Target, the ribonuclease P/MRP subunit POP5 from Chalcidoidea (possibly one domain of it): MVRYKNRYITIQVSSKKEKFANKPLNLKPQAVHEAIQKKVLEMYGDYGIAAIKAGFSAKYCNAHTRIALIKIRHGPHMFLLKALPKINDVGGNHVNVKIMYIGATMKHCFIFIKNYQREKLQSMWKEMKNDNERKELEKALMTMDPAMKDLL

Starting binder, a 90-residue miniprotein: MIEELIRGYSPSDQRFLRRFFERARAFFEAFGAPELFEEYLERLRRLRERNGGRAPSWKAVFEILLKIREAAMMEAFEAMEAADEEEDNQ

The predicted pose of the binder on its target:
């Protein structure tokens, strides 16, 4: 039995409009998938599309953190490493795309996402002096993660 | 148990905590794991007992919820990975 080698690329998508760069973005897997295919087609033509076709999917998208997880085969992932930073439109939004982490497993990517989210929360509970700060922390803690819905 | 858990906080903090616990209950119900909310309350109750009945810090209130949330997220990612591996292997 042949086991596929995969890579899981963790990205963050941010609005190019600086005042909205840290705001939630309605980030859907289909939009991320299509934006990647469009950029790969633009840069590499049908050759690139054929190379990434097997095993390429968006596995996780969080609108609040703007983090997405992309599965791709090892080897073809090299097309994405070059294409992802050049994406400037996702779902009709003008964006910057940053590669945050490349892992061999979803577990390693989750550990990265967990640690990233804890770092973002650290200052919030250090300086929790008013109702607005409490509400923002509550919101961050109560945001339903798309991956958790699969347990339903 | 909620009234027991909000004792020792100011009246304004008690109003916030009642709403907060209601939202946490709704969160775990929507997640499909209402038992995790009961575990959260039990951890807070045990923490209060260990501290001589004193109200937990705000950091502890939030940290315990975060830890339970993170454990649930890890299980979800492990399930996704297992399903992904089955799909690849046929």

The site on POP5 is largely helical, with help from strands and loops. It combines nonpolar residues, including Phe110, Trp125, Leu141, Met142 and Met148, with charged ones such as Lys59, Lys71, Lys114, Arg118 and Glu138. The binder meets it with helix 2 and helix 4. Every structure and binding effect described here comes from computation, not experiment. Mutations are always in the binder and are made on the working design, the best so far, which is initially the starting binder.

Design 1. What does Phe27Trp/Met73Phe do?

Result: Affinity is expected to stay about the same, so neither mutation is kept. In helix 2, Phe27 lies against the target's Met142, Met144 and Met148, whereas the bulkier tryptophan only grazes this region. In helix 4, Phe73 keeps methionine's contact with target Asp145 but loses Phe110 and Met148. Larger rings bring no extra packing here.

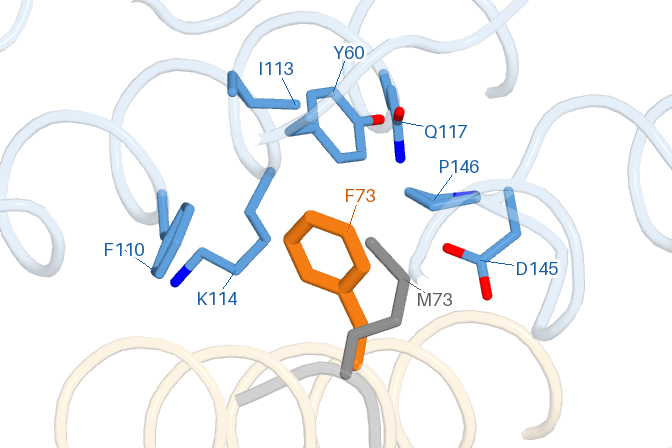
Met73Phe near target Phe110, Lys114 and Asp145, with the old side chain gray, the new one orange and target residues blue. In every panel, a dashed line is a polar contact in that particular model; some don't hold up in repeat predictions, and the text doesn't count them.

Design 2. How does Phe27Leu/Glu63Asp compare with the starting binder?

Result: The pair is predicted to leave the complex about as stable, and is set aside. Leu27 only brushes target Met142, suggesting that the ring's contacts are dispensable. Asp63, though shorter than glutamate, preserves both the salt bridge to target Arg118 and the contact with Trp125.

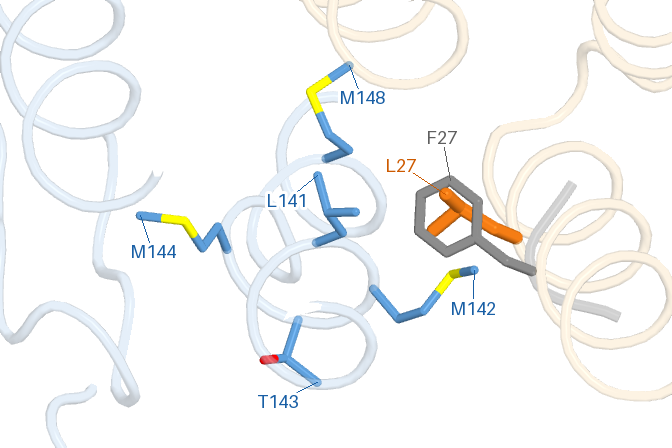
Phe27Leu beside target Met142, Met144 and Met148.

Design 3. What follows from Phe31Val/Glu70Trp/Met80Glu?

Result: These mutations are expected to reduce affinity and are dropped. Trp70 spreads over target Phe110, Lys114, Gln117 and Arg118 and hydrogen-bonds to Gln117, but cannot replace glutamate's salt bridge to Arg118. Val31 trades target Met148 and Leu151 for Leu152, while Glu80 gains a salt bridge to target Lys59. The lost charge pair or the smaller side chain at 31 may outweigh the gains.

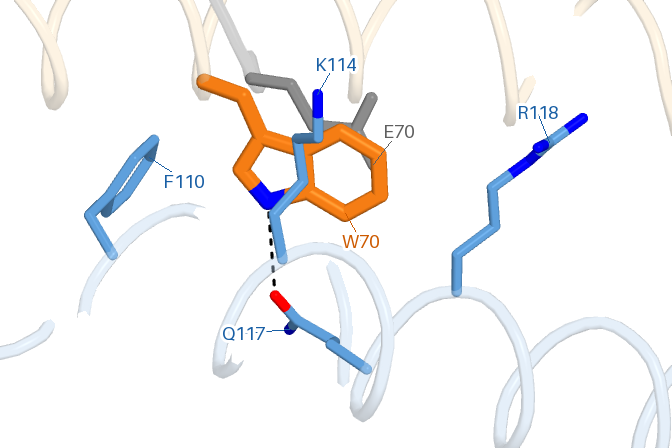
Glu70Trp among target Phe110, Lys114, Gln117 and Arg118.

Design 4. What happens with Leu66Arg/Glu70Leu, both in helix 4?

Result: The pair is predicted to destabilize the complex severely and is discarded. No reliable binding geometry emerges, so only the old contacts offer clues. Leu66 sits among target Arg118, Leu121, Trp125 and Leu141, a mostly nonpolar setting with a positive edge that probably suits arginine poorly. Leu70 also removes an acidic partner of Arg118.

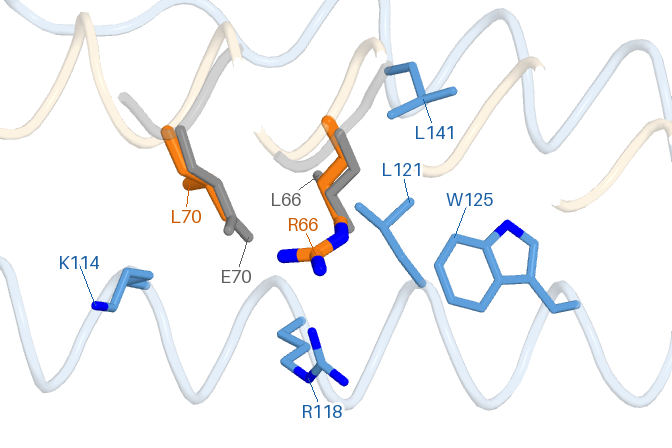
Leu66Arg/Glu70Leu near target Lys114, Arg118, Leu121, Trp125 and Leu141.

Design 5. How does the binder respond to Arg19His/Met80Ala?

Result: Little change in affinity is expected, and the working design stands. His19 gives up arginine's salt bridge to target Glu138, perhaps cheaply because binder Arg23 also pairs with that residue. Ala80 still touches target Met106 and exchanges Lys59 for Leu151, so a long side chain seems optional here.

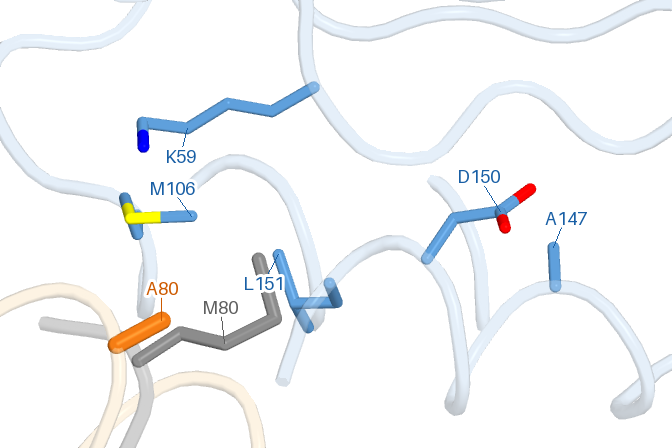
Met80Ala near target Lys59, Met106 and Leu151.

Design 6. What is the effect of Arg23Asn/Glu63Asn/Arg69Phe?

Result: A sharp reduction in affinity is expected, and all three are left behind. The binder cannot be placed with confidence. Neutral asparagines cannot reproduce the salt bridges from Arg23 to target Glu138 and from Glu63 to target Arg118, and phenylalanine cannot donate Arg69's hydrogen bond to the backbone of target Leu141. Their individual costs cannot be separated.

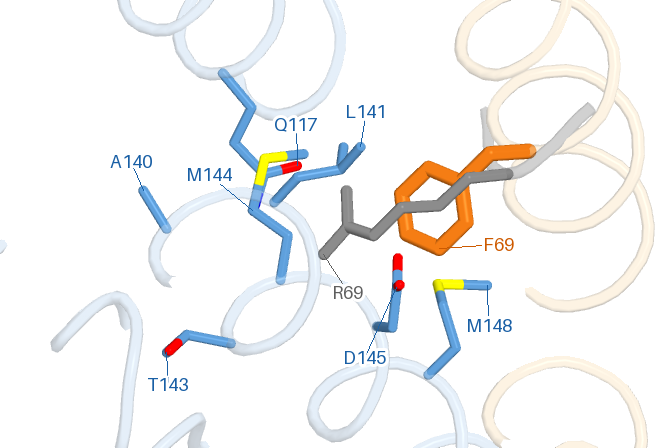
Arg69Phe beside target Leu141, Thr143 and Met148.

Design 7. Where does Ala30Tyr/Met74Val/Asp84Tyr leave the complex?

Result: The combination is predicted to destabilize it and is not adopted. Tyr30 reaches target Met144 and Lys149, while Val74 keeps Phe110 but loses Lys107. Asp84 forms salt bridges with target Lys59 and Lys71 and a hydrogen bond with Tyr8; tyrosine replaces these with packing and a hydrogen bond to Ser57. Removing an acid from between lysines is a plausible cause.

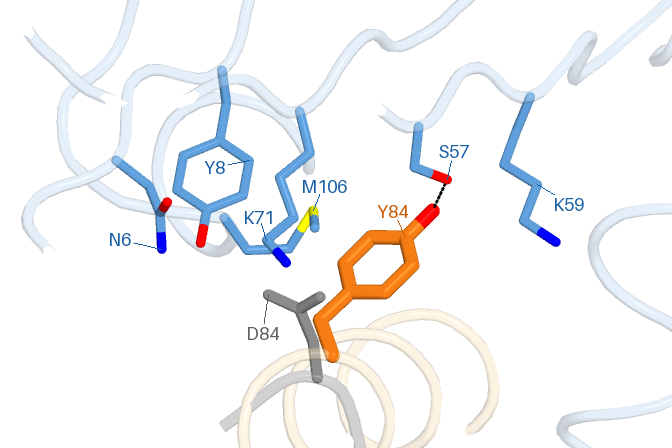
Asp84Tyr among target Tyr8, Ser57, Lys59, Lys71 and Met106.

Design 8. What comes of Glu70Arg/Glu81Gln/Glu87Lys?

Result: This set is expected to reduce affinity greatly and is dropped. The modelled arrangement is too uncertain to supply new contacts. The original glutamates lie by target Lys114 and Arg118 (Glu70), Lys107 (Glu81) and, loosely, Lys59 (Glu87). Neutralizing one and reversing two probably turns attraction to this basic surface into repulsion.

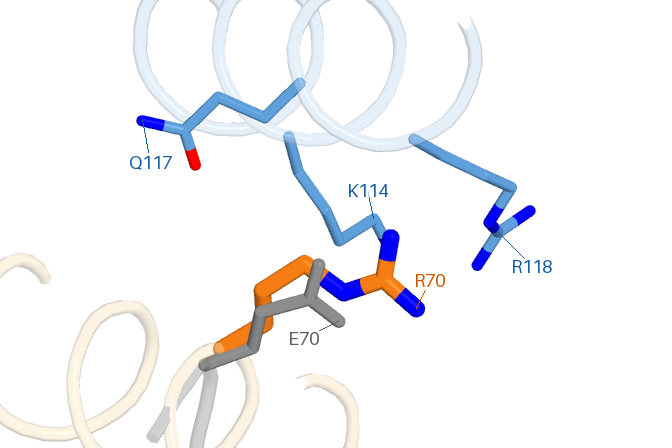
Glu70Arg facing target Lys114, Gln117 and Arg118.

Design 9. What does Phe27Ala/Lys59Glu do?

Result: The pair is predicted to stabilize the complex and becomes the working design. Ala27 touches only target Met142, while binder Phe28 now meets Met144 and binder Phe20 meets Leu141. Binder Glu59 makes less contact with target Trp125 than lysine does, and binder Trp58 gains contact there. A smaller residue 27 may let helix 2 settle differently, and the charge reversal may suit the basic target, but neither mutation is tested alone.

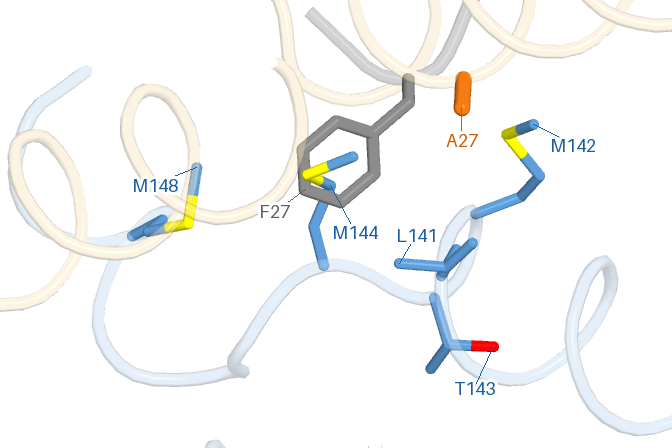
Phe27Ala beside target Leu141, Met142 and Met144.

Design 10. How does Arg69Thr/Met74Glu fare on this background?

Result: A large drop in affinity is expected, so the working design is unchanged. Arg69 hydrogen-bonds to the backbone of target Leu141 and Thr143, whereas the short threonine makes no lasting contact. Glu74 moves from methionine's partner, target Lys114, to Phe110 and forms no salt bridge. Losing the backbone bonds may contribute, though this pair cannot establish that.

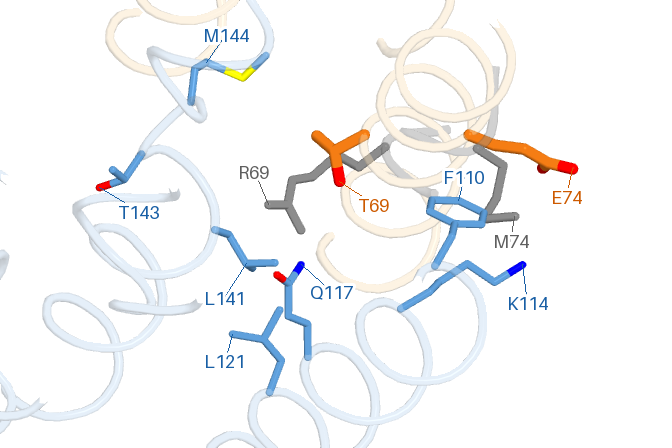
Arg69Thr/Met74Glu near target Phe110, Lys114, Leu141 and Thr143.

Design 11. What happens with Glu75Pro/Phe77Leu/Met80Leu?

Result: Together they are predicted to destabilize the complex strongly, and none is kept. Phe77 contacts target Tyr60, Phe110, Asp145 and Ala147; leucine retains only Phe110. Pro75 loses glutamate's contact with target Leu151 and, lacking a backbone NH, may distort helix 4. Leu80 stays in nonpolar company, against target Met106, Phe110 and Leu151, making it a less obvious culprit.

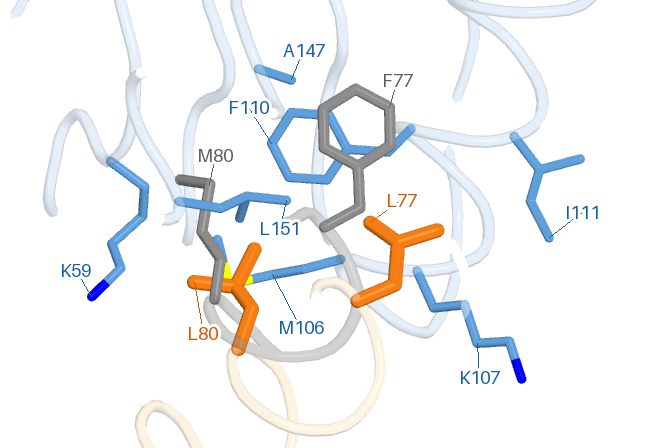
Phe77Leu/Met80Leu near target Met106, Phe110, Ala147 and Leu151.

Design 12. What is the outcome of Phe31Leu/Met73Leu/Met74Glu?

Result: The trio is expected to enhance affinity and is carried forward as the working design. Leu31 keeps target Met144 and Lys149 and adds Met148 and Leu152. Leu73 trades target Gln117 for Met148, and Glu74 now forms a salt bridge with target Lys114. Nonpolar fit and charge pairing may both help. Met74Glu also appears in design 10, so its worth evidently has to be judged with its companions.

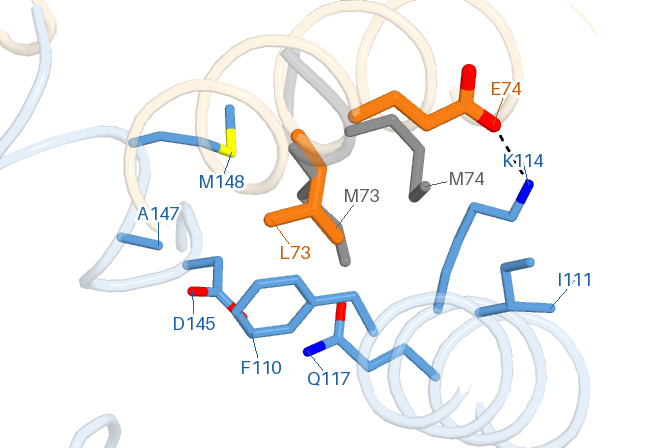
Met73Leu/Met74Glu near target Lys114, Asp145 and Met148.

Design 13. What does Arg69Thr/Ala76Phe/Glu86Ala change?

Result: Predicted stability hardly moves, and the mutations are not retained. Thr69 again loses the backbone hydrogen bonds, but this time the binder shifts. Phe76 lies against target Tyr60, Pro146 and Ala147, where alanine meets Ala147, Met148 and Leu151. Position 86 makes no persistent contact either way. The new ring may compensate, so Arg69 is not indispensable in every arrangement.

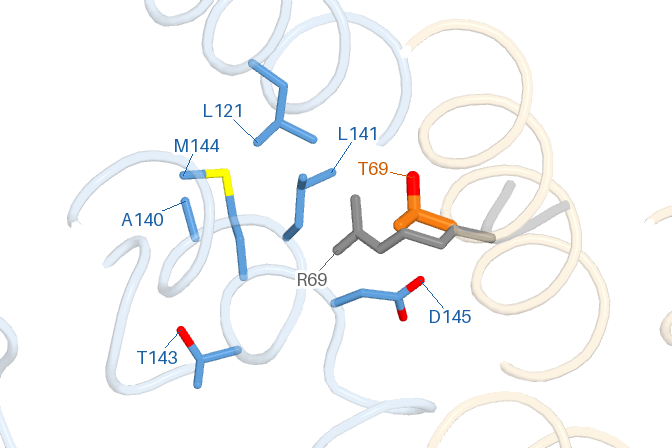
Arg69Thr near target Leu121, Leu141, Thr143 and Asp145.

Design 14. How does Phe16Val/Leu73Ile/Glu81Met compare?

Result: Affinity is expected to be similar, and the working design stays. Val16 only skims target Arg134, against which phenylalanine rests. Ile73 keeps target Asp145 and Met148 but loses Lys114. Met81 preserves packing with target Met106, Lys107 and Phe110 without glutamate's hydrogen bond to the Lys107 backbone, suggesting that this bond matters little.

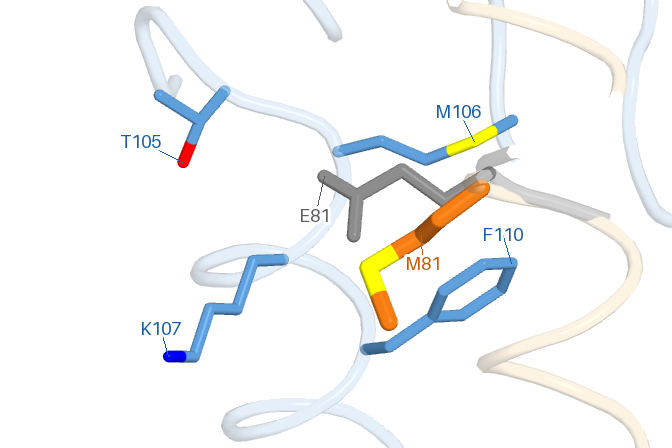
Glu81Met beside target Met106, Lys107 and Phe110.

Design 15. What follows from Ala24Ile/Glu59Asp/Glu87Asn?

Result: The set is predicted to destabilize the complex and is dropped. Ile24 meets target Met142, as alanine does, but binder Ala27 loses that contact and binder Arg69 loses its bond to the Leu141 backbone. Binder Asp59 hydrogen-bonds to target Trp125, while Asn87 gives up a salt bridge to target Lys59. Crowding at 24 or the missing charge at 87 could be responsible.

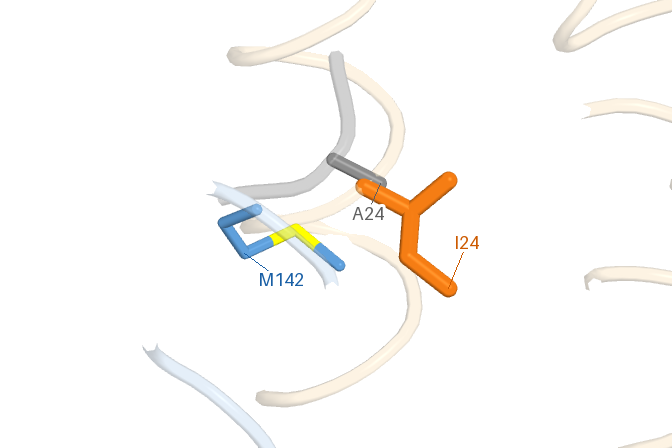
Ala24Ile next to target Met142.

Design 16. What is the effect of Ala27Phe/Leu73Met/Glu74Met, which restores three starting residues?

Result: No clear change in affinity is expected, so the reversions are not kept. Phe27 regains target Met144 as binder Phe28 loses it, Met73 adds target Gln117, and Met74 touches Lys114 without a salt bridge. The earlier gains may therefore owe more to Lys59Glu and Phe31Leu, both still present, although neither is isolated.

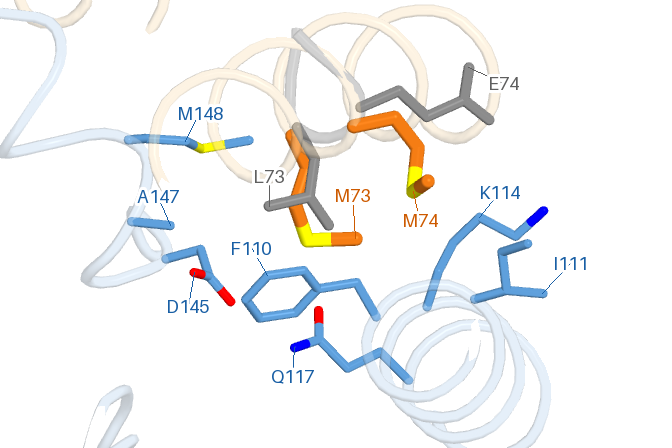
Leu73Met/Glu74Met near target Lys114, Gln117, Asp145 and Met148.

Design 17. How does the complex respond to Phe16His/Glu81Asp?

Result: Its stability is predicted to be essentially unchanged, and the pair is set aside. The His16 ring rests on target Arg134 as phenylalanine's does. The shorter Asp81 keeps only target Met106, and binder Glu74 loses its salt bridge to Lys114. These contacts appear to contribute little.

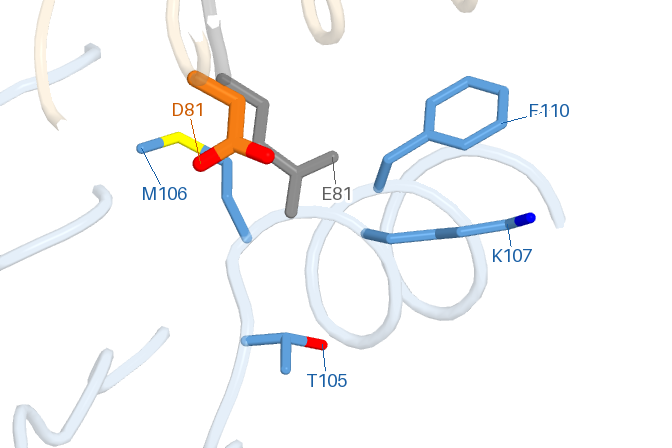
Glu81Asp near target Met106, Lys107 and Phe110.

Design 18. What comes of Glu70Thr/Phe77Met/Glu81Leu?

Result: These mutations are expected to reduce affinity steeply and are discarded. Thr70 touches target Lys114 but loses the Arg118 salt bridge. Met77 keeps target Phe110 and Ile113 but not Tyr60 or Ala147, and Leu81 retains Met106 and Lys107. Since position 81 tolerates methionine and aspartate, the losses at 70 and 77 are the likelier causes.

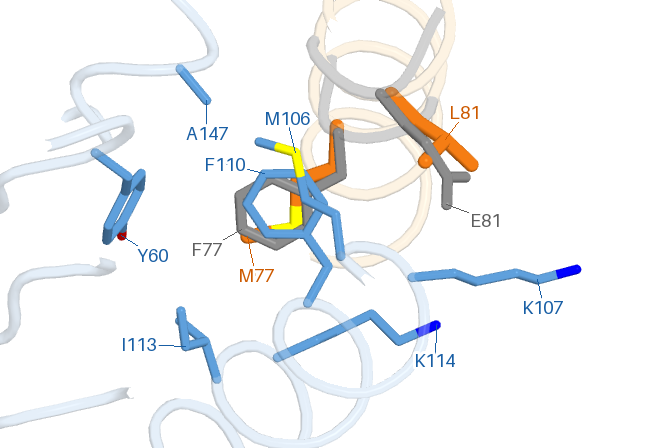
Phe77Met/Glu81Leu among target Tyr60, Met106, Phe110, Ile113 and Ala147.

The best binder overall is design 12, which carries Phe27Ala/Phe31Leu/Lys59Glu/Met73Leu/Met74Glu. It has a confidently modelled interface and is predicted to bind far more strongly than the starting binder.

Its sequence: MIEELIRGYSPSDQRFLRRFFERARAAFEALGAPELFEEYLERLRRLRERNGGRAPSWEAVFEILLKIREAALEEAFEAMEAADEEEDNQ

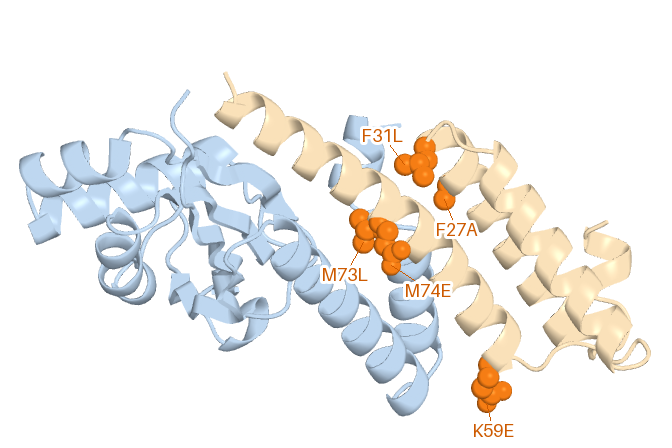
The whole final complex, with the target pale blue, the binder pale orange and side chains that differ from the start as orange spheres.

For this target, the predictions favor an acidic helix 4 with well-fitted nonpolar side chains. Binder Glu70 and an acid at 63 pair with target Arg118, while binder Asp84, Glu87 and Asp88 meet the cluster of target Lys59, Lys71 and Arg73. Binder Phe77 fits among target Tyr60, Phe110, Ile113 and Ala147, and binder Phe62 and Leu66 cover the nonpolar patch around target Leu121. Every design that replaces Glu70 or Phe77 is predicted to bind less well, though always with other mutations present. Binder Arg69 is favored for bonding to the target backbone, unless the binder finds another fit.

On helix 2, the predictions favor Arg23 opposite target Glu138, alanine at 24, and leucine at 31 against target Met144, Met148 and Leu152. Binder positions 16, 27, 73, 80 and 81 accept some variety. Best avoided are new positive charges on the binding face of helix 4, proline within that helix, a smaller or nonaromatic residue at 77, and trading the salt bridges at 70 or 84 for bulk.